# A nanobody against Vairimorpha MAD1: review of the interface

An isoleucine near the end of a target helix is the landmark of this site: residues from all three CDRs of the starting nanobody meet it, at either its side chain or its backbone. Nearby, a target strand pairs with the binder's CDR2. The target is the spindle assembly checkpoint component MAD1 from Vairimorpha, possibly a single domain of it.

Target sequence: MTSPLASITTDFENLKEYFIKYKKYITGILGYKIDLKDDKIILSSLYSFDSEDLLIFNINKENLELVNNSFASQFNNEIQIYLIKGGSVPAFLSAVTLNLFNQKTFT

Starting nanobody: EVQLQASGGGLVQAGGSLRLSCAASRSISGFKSMGWYRQAPGKQRELVASITIFGIIFYPDSVKGRFAISRDNAENTVYLQMNSLKPEDTAVYYCNTYTPSGREFWGQGTQVTVSS

This is the structural model for those sequences.
Amino acid sequence: MTSPLASITTDFENLKEYFIKYKKYITGILGYKIDLKDDKIILSSLYSFDSEDLLIFNINKENLELVNNSFASQFNNEIQIYLIKGGSVPAFLSAVTLNLFNQKTFT
Amino acid sequence: EVQLQASGGGLVQAGGSLRLSCAASRSISGFKSMGWYRQAPGKQRELVASITIFGIIFYPDSVKGRFAISRDNAENTVYLQMNSLKPEDTAVYYCNTYTPSGREFWGQGTQVTVSS
Repeated sequence: MTSPLASITTDFENLKEYFIKYKKYITGILGYKIDLKDDKIILSSLYSFDSEDLLIFNINKENLELVNNSFASQFNNEIQIYLIKGGSVPAFLSAVTLNLFNQKTFT
Repeated sequence: EVQLQASGGGLVQAGGSLRLSCAASRSISGFKSMGWYRQAPGKQRELVASITIFGIIFYPDSVKGRFAISRDNAENTVYLQMNSLKPEDTAVYYCNTYTPSGREFWGQGTQVTVSS
């Protein structure tokens, strides 16, 4: 006979496994591992060369701020074209993905 | 066509604060982004803050932690709060916007002078 606590624990473990699998597929489809930590959204590209090559957005109430760290500064052109002029984070992230993919695959 | 009206410049002591305003002649909800730029004599115009219609903000290192861009959707106005001002911040400040088609519109400049 399962107690209510044992049933809740089993449901929680099943949900965790599903979420891990879901995150893996989304990472593969979108090309970024996405973590939420301490009011930051942290993106690690599948095509980055270094585990510390991260795109970071600070969460400030209703706004997100792209942190101009050393990695992001390599993409000043993509920031100007797609983020600032284009107003599109998805376009910016796609452009970063293409840049990294091209560097890793064709050089 | 859109018209942008920048205001709020002036003379301020180092360490002081100013708040710039940029009012648009029509709704900004359809425009991709608005930004603040500055140009000192003999220098290139440079970005100091940008905000998209979805609230995505970007600052260059030169103003990070001192300047804050914000948006008032009800008034179609974008603000630049400038704190801890330095003489190096002395420049003419311009606001701009990018339309959905990628066209760029600029306001008239407002002078900011920071004395030591």

All structures and outcomes here come from computation, and no affinity has been measured. Numbering runs sequentially along each chain, without an antibody scheme. Mutations are always in the binder, and each variant is compared with the baseline, the best design up to that point.

## The helix end and the paired strand

The first variant has serine in place of Lys32, threonine in place of Ser50 and phenylalanine in place of Tyr59. The original residues touch target Gly86, Ile84 and Glu65, respectively. Predicted binding is worse than that of the baseline. Ser32 hydrogen-bonds to the backbone of target Lys85 and the other two keep their partners, so the contacts do not explain the decline.

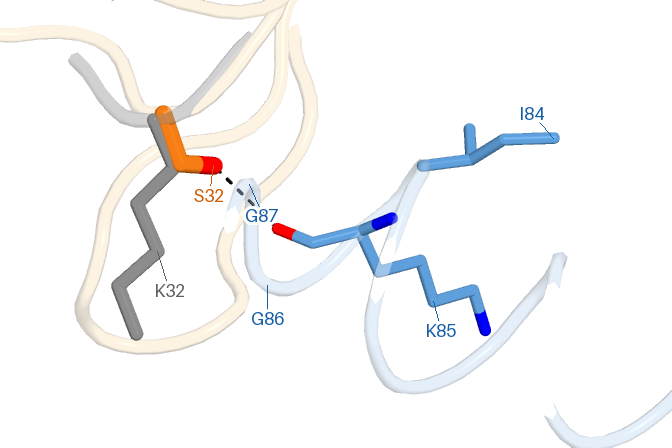
Serine in place of Lys32 near target Lys85 and Gly86, with the old side chain gray, the new one orange and target residues blue. Each close-up shows one of several predicted models, with close polar atoms joined by dashes; the text counts only contacts that most of the models share.

Phenylalanine in place of Ile57 alters a CDR2 residue that lies against target Asn63 and Glu65 and shares backbone hydrogen bonds with Leu64 and Leu66. Once this mutation is made, the modelled interaction is severely undermined. The nanobody cannot be placed reliably, perhaps because a bulky ring does not fit beside the paired strands.

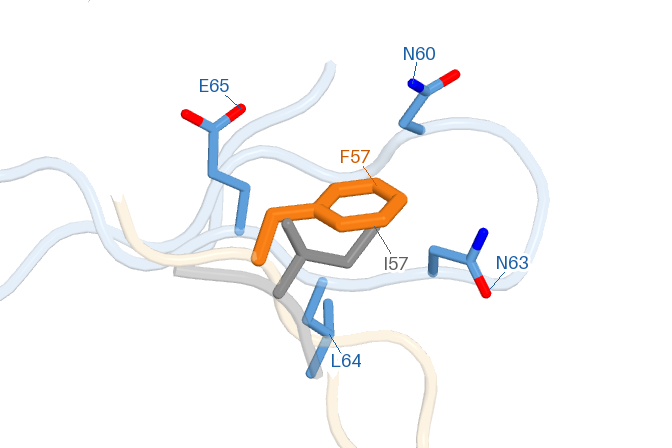
Phenylalanine in place of Ile57, with target Asn63, Leu64 and Glu65.

In CDR1, asparagine in place of Ser33 changes a residue that hydrogen-bonds to the backbone of target Ile84. For predicted binding, this is very harmful. No dependable arrangement of the complex emerges. Asparagine can also form hydrogen bonds, but it may be too long for a position so close to the target backbone.

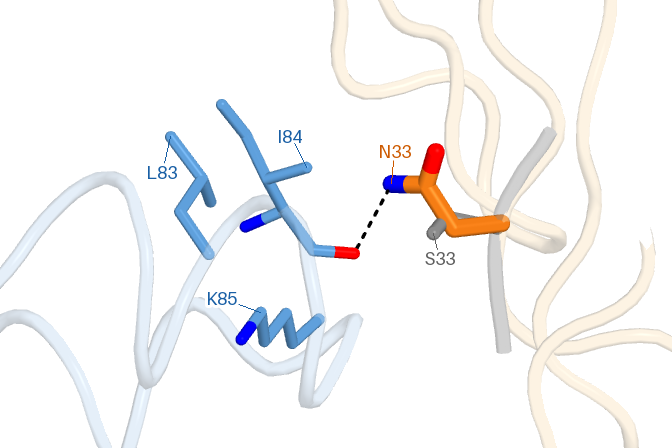
Asparagine in place of Ser33, with target Leu83, Ile84 and Lys85.

Asparagine in place of Gly55 adds a side chain where CDR2 has only a backbone hydrogen bond with target Leu64. The computed verdict is a probable improvement. Asn55 keeps that bond and also rests against target Asn63, which plausibly extends the contact along the strand. This variant becomes the baseline.

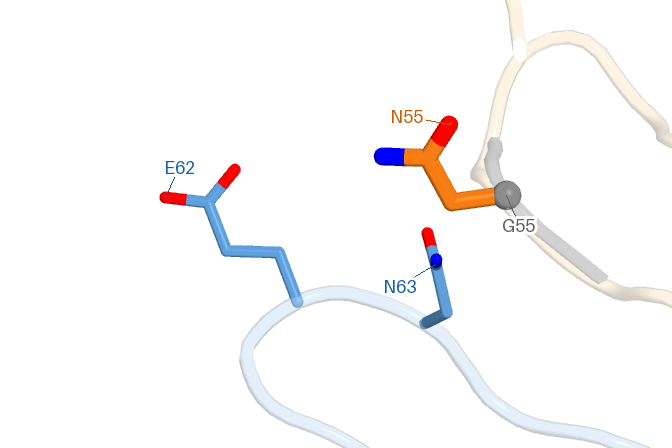
Asparagine in place of Gly55, with target Glu62 and Asn63.

Phenylalanine in place of Ser33 puts a ring at the position that bonds to the backbone of target Ile84. Binding is expected to be far worse than that of the baseline. The model settles on no clear binding mode, and both the added bulk and the missing hydroxyl may contribute.

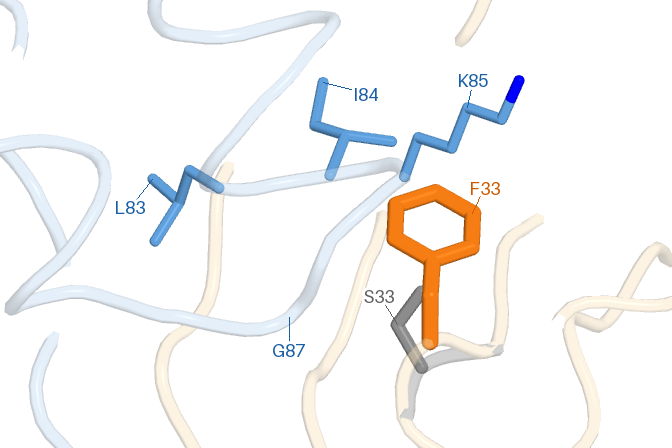
Phenylalanine in place of Ser33, laid onto the earlier design's pose, with target Leu83, Ile84, Lys85 and Gly87.

## The helix face and its borders

Isoleucine in place of Phe58 changes a residue that spans target Leu66, Asn68 and Ile79. With this mutation, the predicted interaction is preserved at about the baseline level. Ile58 keeps target Ile79 and turns toward Leu83 and Ile84. Elsewhere, binder Ser33 gains contact with target Ile84 and binder Tyr98 bonds to target Gln80, while binder Thr52 and Ile56 lose target Gly87 and Leu83. Gains and losses seem to cancel, and Phe58 stays.

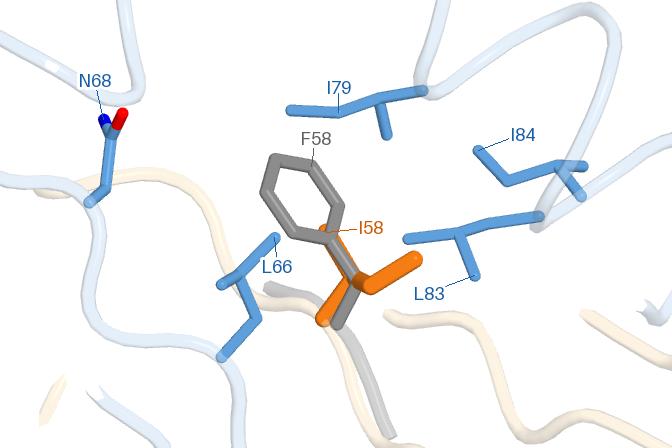
Isoleucine in place of Phe58, with target Leu66, Asn68, Ile79, Leu83 and Ile84.

The next variant has tyrosine in place of Phe58, arginine in place of Tyr59 and aspartate in place of Tyr98. On the target, the first position touches Leu66, Asn68 and Ile79, the second Glu65, and the third Ile84 and Lys85. For modelled binding, the combination is very harmful.

Salt bridges do form, from binder Arg59 to target Glu65 and from binder Asp98 and Glu104 to target Lys85. However, Tyr58 shifts onto target Ile79 and Ile84, binder positions 50 and 98 leave target Ile84, and binder Ile57 loses its backbone bond with target Leu66. Surface charge pairs compete with water and probably cannot repay the lost packing and strand pairing.

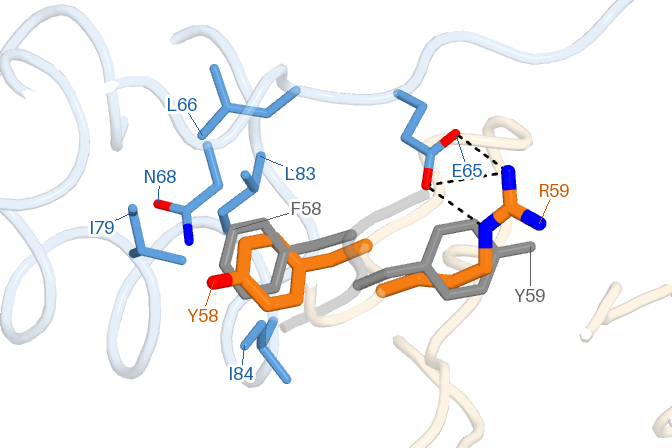
Tyrosine in place of Phe58 and arginine in place of Tyr59, with target Glu65, Leu66, Ile79 and Ile84.

Glycine in place of Ser50 removes a small side chain that sits against target Ile84. The prediction is a probable impairment. Gly50 only grazes the isoleucine, which suggests that the mutation leaves a gap that nothing else fills.

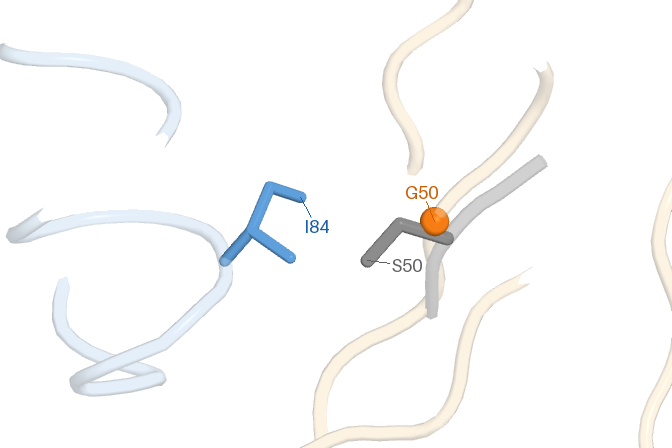
Glycine in place of Ser50, with target Ile84.

Serine in place of Tyr98 takes away the CDR3 ring that covers target Ile84 and Lys85. Computed binding is far worse than that of the baseline. Ser98 hardly reaches the lysine, although binder Phe58 picks up contact with the isoleucine. A broad ring likely suits the hydrocarbon portions of these two target side chains as a short polar group cannot.

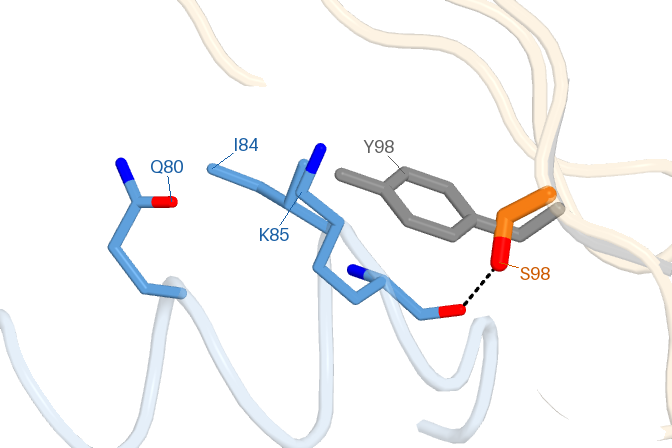
Serine in place of Tyr98, with target Gln80, Ile84 and Lys85.

## The glycine pair at the helix end

Tyrosine in place of Gly102 adds a ring at a CDR3 position with no consistent target contact. Once it is added, the predicted interaction is undermined. Tyr102 does reach target Gly86, so the contacts alone offer no explanation. The loop may depend on glycine's backbone freedom.

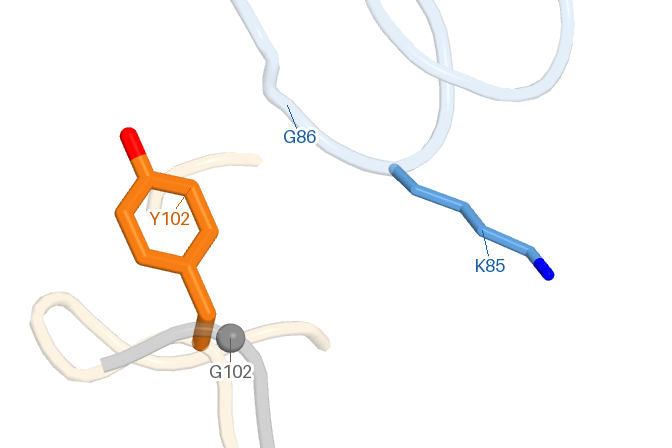
Tyrosine in place of Gly102, with target Lys85 and Gly86.

Leucine in place of Lys32, valine in place of Thr52 and methionine in place of Tyr98 come together. The first two positions touch target Gly86 and Gly87, and the third touches target Ile84 and Lys85. For binding, the set is predicted to be very harmful. It yields no trustworthy model of the complex. Stripping polar groups from around the helix end may be costly, but so may losing the ring, and the effects cannot be separated.

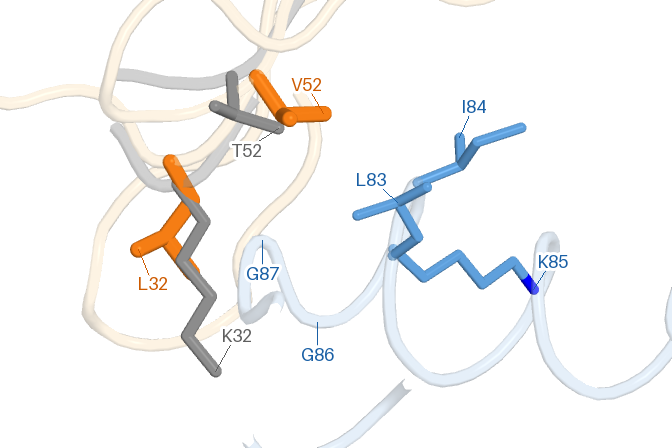
Valine in place of Thr52 and leucine in place of Lys32, with target Leu83 through Gly87.

## The hydrophobic patch and the adjoining helix

Leucine in place of Ile56 is combined with phenylalanine in place of both Tyr59 and Tyr98. Ile56 occupies a patch of target Leu64, Leu83 and Val89, while the tyrosines cover target Glu65, Ile84 and Lys85. The modelled result is a probable impairment, and a large one. All these contacts persist, and Leu56 adds target Phe57, so the cause is not evident. The altered branching or the missing hydroxyls could be responsible.

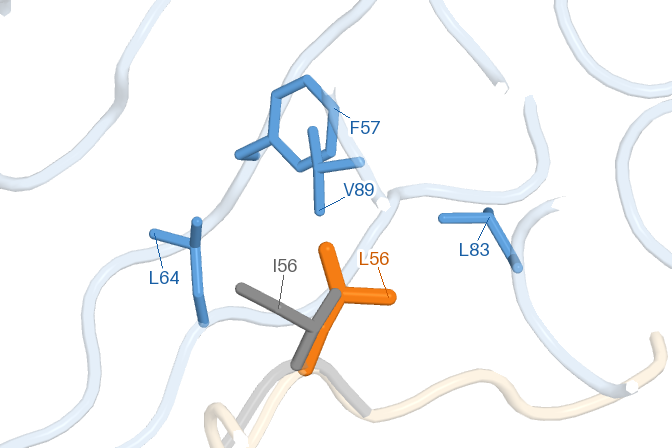
Leucine in place of Ile56, with target Phe57, Leu64, Leu83 and Val89.

Methionine in place of Ser50 lengthens a side chain that meets target Ile84. Predicted binding is on par with that of the baseline. Met50 reaches target Leu83 as well as Ile84, so there appears to be room here but little reward for filling it. Ser50 stays.

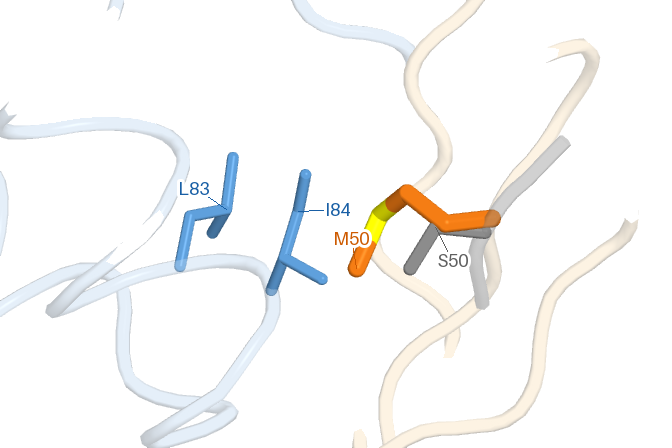
Methionine in place of Ser50, with target Leu83 and Ile84.

Methionine in place of Ser50 returns with histidine in place of Tyr59 and tryptophan in place of Tyr98. The serine touches target Ile84, Tyr59 target Glu65, and Tyr98 target Ile84 and Lys85. With all three made, the computed interaction is weakened. Met50 again adds target Leu83 and Trp98 keeps both partners, but His59 merely brushes target Glu65 and Asn68. Since methionine alone is neutral, suspicion falls on the two ring changes.

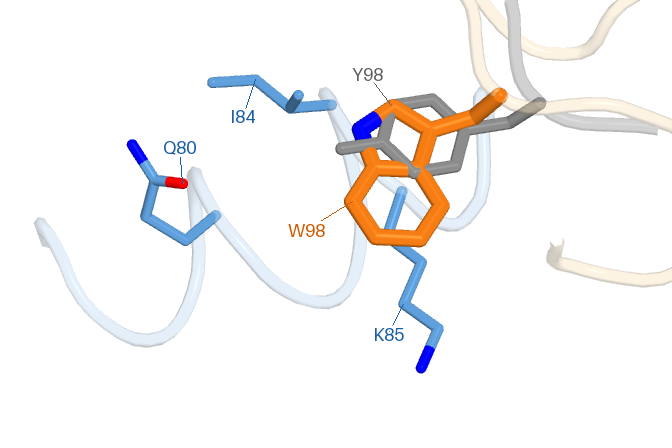
Tryptophan in place of Tyr98, with target Gln80, Ile84 and Lys85.

Tyrosine in place of Ser33 keeps a hydroxyl at the position that bonds to the backbone of target Ile84. For expected binding, this is very harmful. The nanobody again has no well-defined placement. A hydroxyl at the far end of a ring apparently cannot stand in for serine's, which points to size as the problem shared with asparagine and phenylalanine.

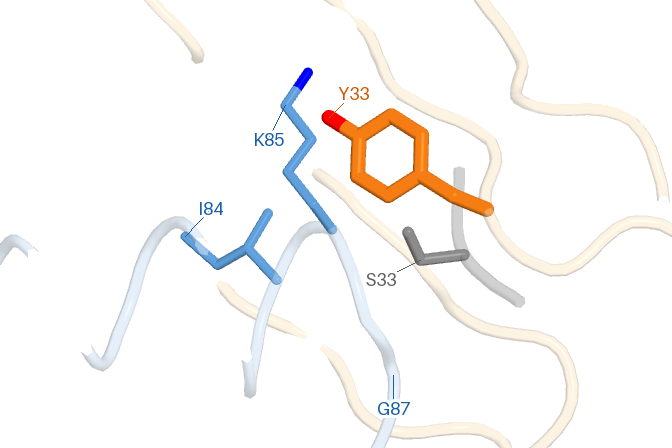
Tyrosine in place of Ser33, with target Ile84, Lys85 and Gly87.

## The CDR2 strand and its neighbours

This variant has arginine in place of Lys32, threonine in place of Ile57 and glutamate in place of Pro100. Lys32 touches target Gly86, Ile57 lies on target Asn63 and Glu65 within the strand pairing, and Pro100 has no stable partner. The prediction is a probable improvement, and all three mutations enter the baseline.

Arg32 stays on target Gly86, and Glu100 still makes no lasting contact. Thr57 gives up target Glu65 but keeps Asn63 and both backbone bonds. Threonine is beta-branched like isoleucine, so it may preserve the strand while better suiting polar neighbours, though no single mutation can take the credit.

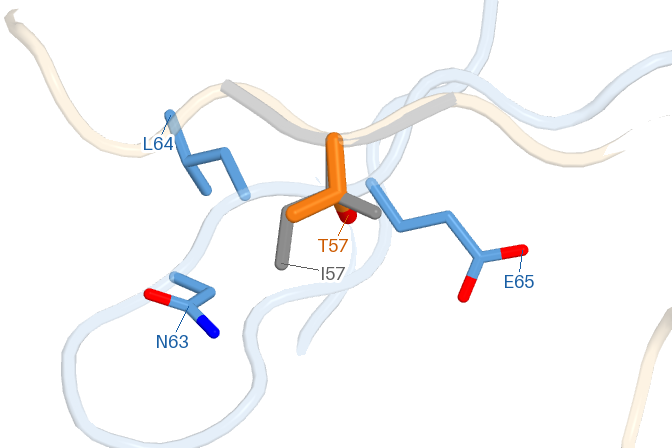
Threonine in place of Ile57, with target Asn63, Leu64 and Glu65.

Next come proline in place of Arg32, leucine in place of Ile56 and isoleucine in place of Tyr98. In this baseline the arginine touches target Gly86, the tyrosine target Lys85, and Ile56 target Phe57, Leu64, Leu83 and Val89. Modelled binding is far worse than that of the baseline.

Pro32 only skims target Gly86 and Gly87, Leu56 trades target Val89 for Glu65, and Ile98 keeps the lysine. Binder Asn55 and Thr57 gain hydrogen bonds to the backbone of target Glu62 and Leu64, but the pairing with target Leu66 breaks. Binder Phe58 swaps target Asn68 for Leu83, and binder Ser50 leaves target Ile84. The pattern suggests that CDR2 has slipped from its seat.

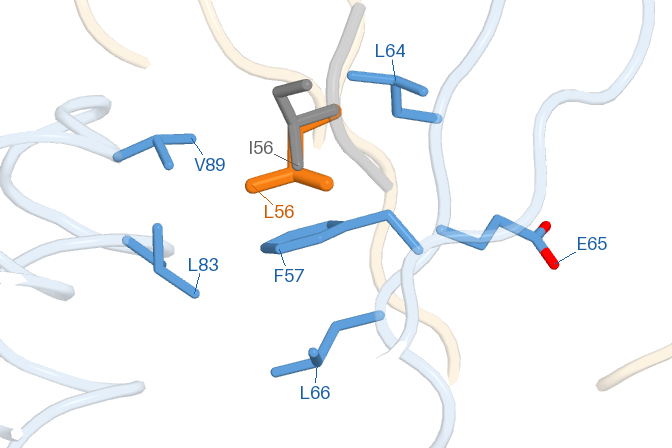
Leucine in place of Ile56, with target Phe57, Leu64, Glu65, Leu66, Leu83 and Val89.

Threonine in place of Ser33 is joined by arginine in place of Ile53 and valine in place of Ile56. Ser33 bonds to the backbone of target Ile84, Ile53 grazes target Gly87, and Ile56 fills the hydrophobic patch. Once these mutations are made, the predicted interaction is strengthened, and all three are carried forward.

Thr33 keeps the hydrogen bond and also packs against target Ile84, which gains binder Phe58 as binder Ser50 recedes. Val56 retains target Leu64 and Val89, and Arg53 has no regular contact. Threonine's added methyl is an appealing explanation, but it is not tested alone.

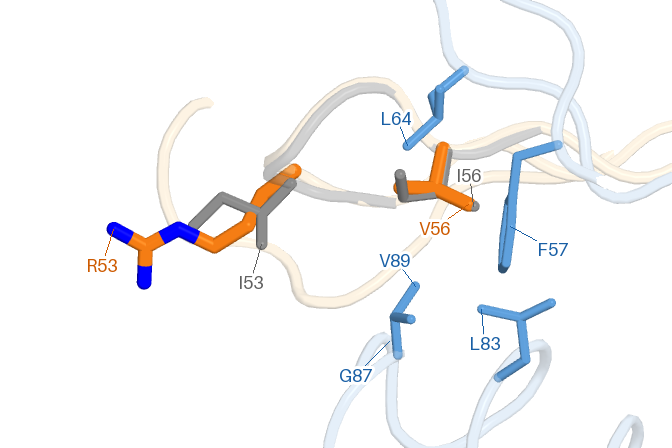
Valine in place of Ile56 and arginine in place of Ile53, with target Leu64, Leu83, Gly87 and Val89.

Glycine in place of Ser50, alanine in place of Val56 and serine in place of Tyr59 shrink three side chains. Ser50 now only brushes target Ile84, Val56 sits on target Leu64 and Val89, and Tyr59 lies on target Glu65. For computed binding, the combination is very harmful. Only glancing contacts remain: Gly50 with target Ile84, Ala56 with the patch, and Ser59 with target Asn68. Lost packing is the likely cause.

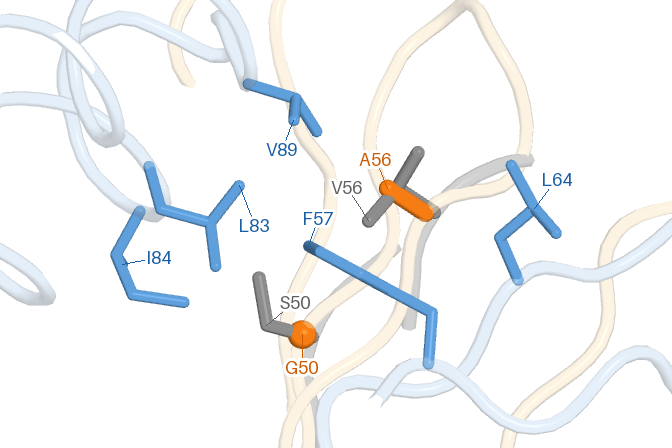
Alanine in place of Val56 and glycine in place of Ser50, with target Leu64, Leu83, Ile84 and Val89.

## The interface as a whole

The best design carries Arg32, Thr33, Arg53, Asn55, Val56, Thr57 and Glu100. Its predicted binding is far better than that of the starting nanobody, and its interface is modelled with confidence, including a contact from framework Leu47 to target Ile84.

Final nanobody: EVQLQASGGGLVQAGGSLRLSCAASRSISGFRTMGWYRQAPGKQRELVASITRFNVTFYPDSVKGRFAISRDNAENTVYLQMNSLKPEDTAVYYCNTYTESGREFWGQGTQVTVSS

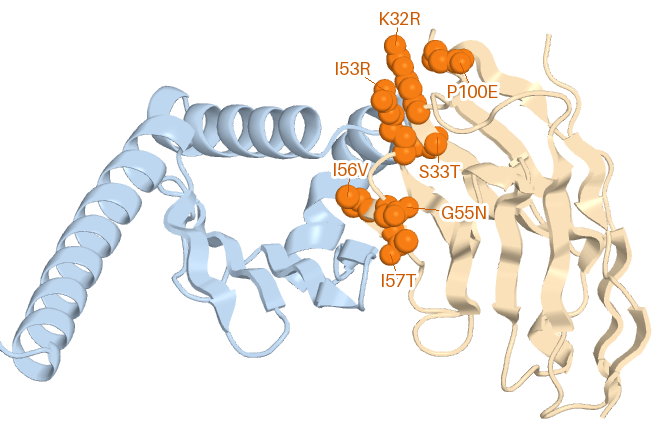
The whole final complex, with the target pale blue, the binder pale orange and side chains that differ from the start as orange spheres.

Along the target strand, the predictions favor intact backbone pairing of binder positions 55 and 57 with target Leu64 and Leu66. Asparagine at 55 is the only mutation predicted to help on its own. The favored designs have beta-branched residues next to it: valine or isoleucine at 56 for the hydrophobic patch, and threonine or isoleucine at 57. Position 58 accepts phenylalanine or isoleucine. Tyrosine remains the choice at 59, against target Glu65, although its replacements appear only in combinations.

Around the target helix, they favor serine or threonine at binder position 33 to bond with the backbone of target Ile84, tyrosine at 98 against target Lys85, and something larger than glycine at 50. The better designs also keep lysine or arginine at 32 and threonine at 52 beside the target's glycine pair.

The predictions disfavor asparagine or aromatic rings at binder position 33, phenylalanine at 57, serine at 98 and tyrosine at 102, as well as every combination containing leucine or alanine at 56. New salt bridges or hydrogen bonds are not expected to pay off when they come at the cost of the strand pairing and the packing around target Ile84.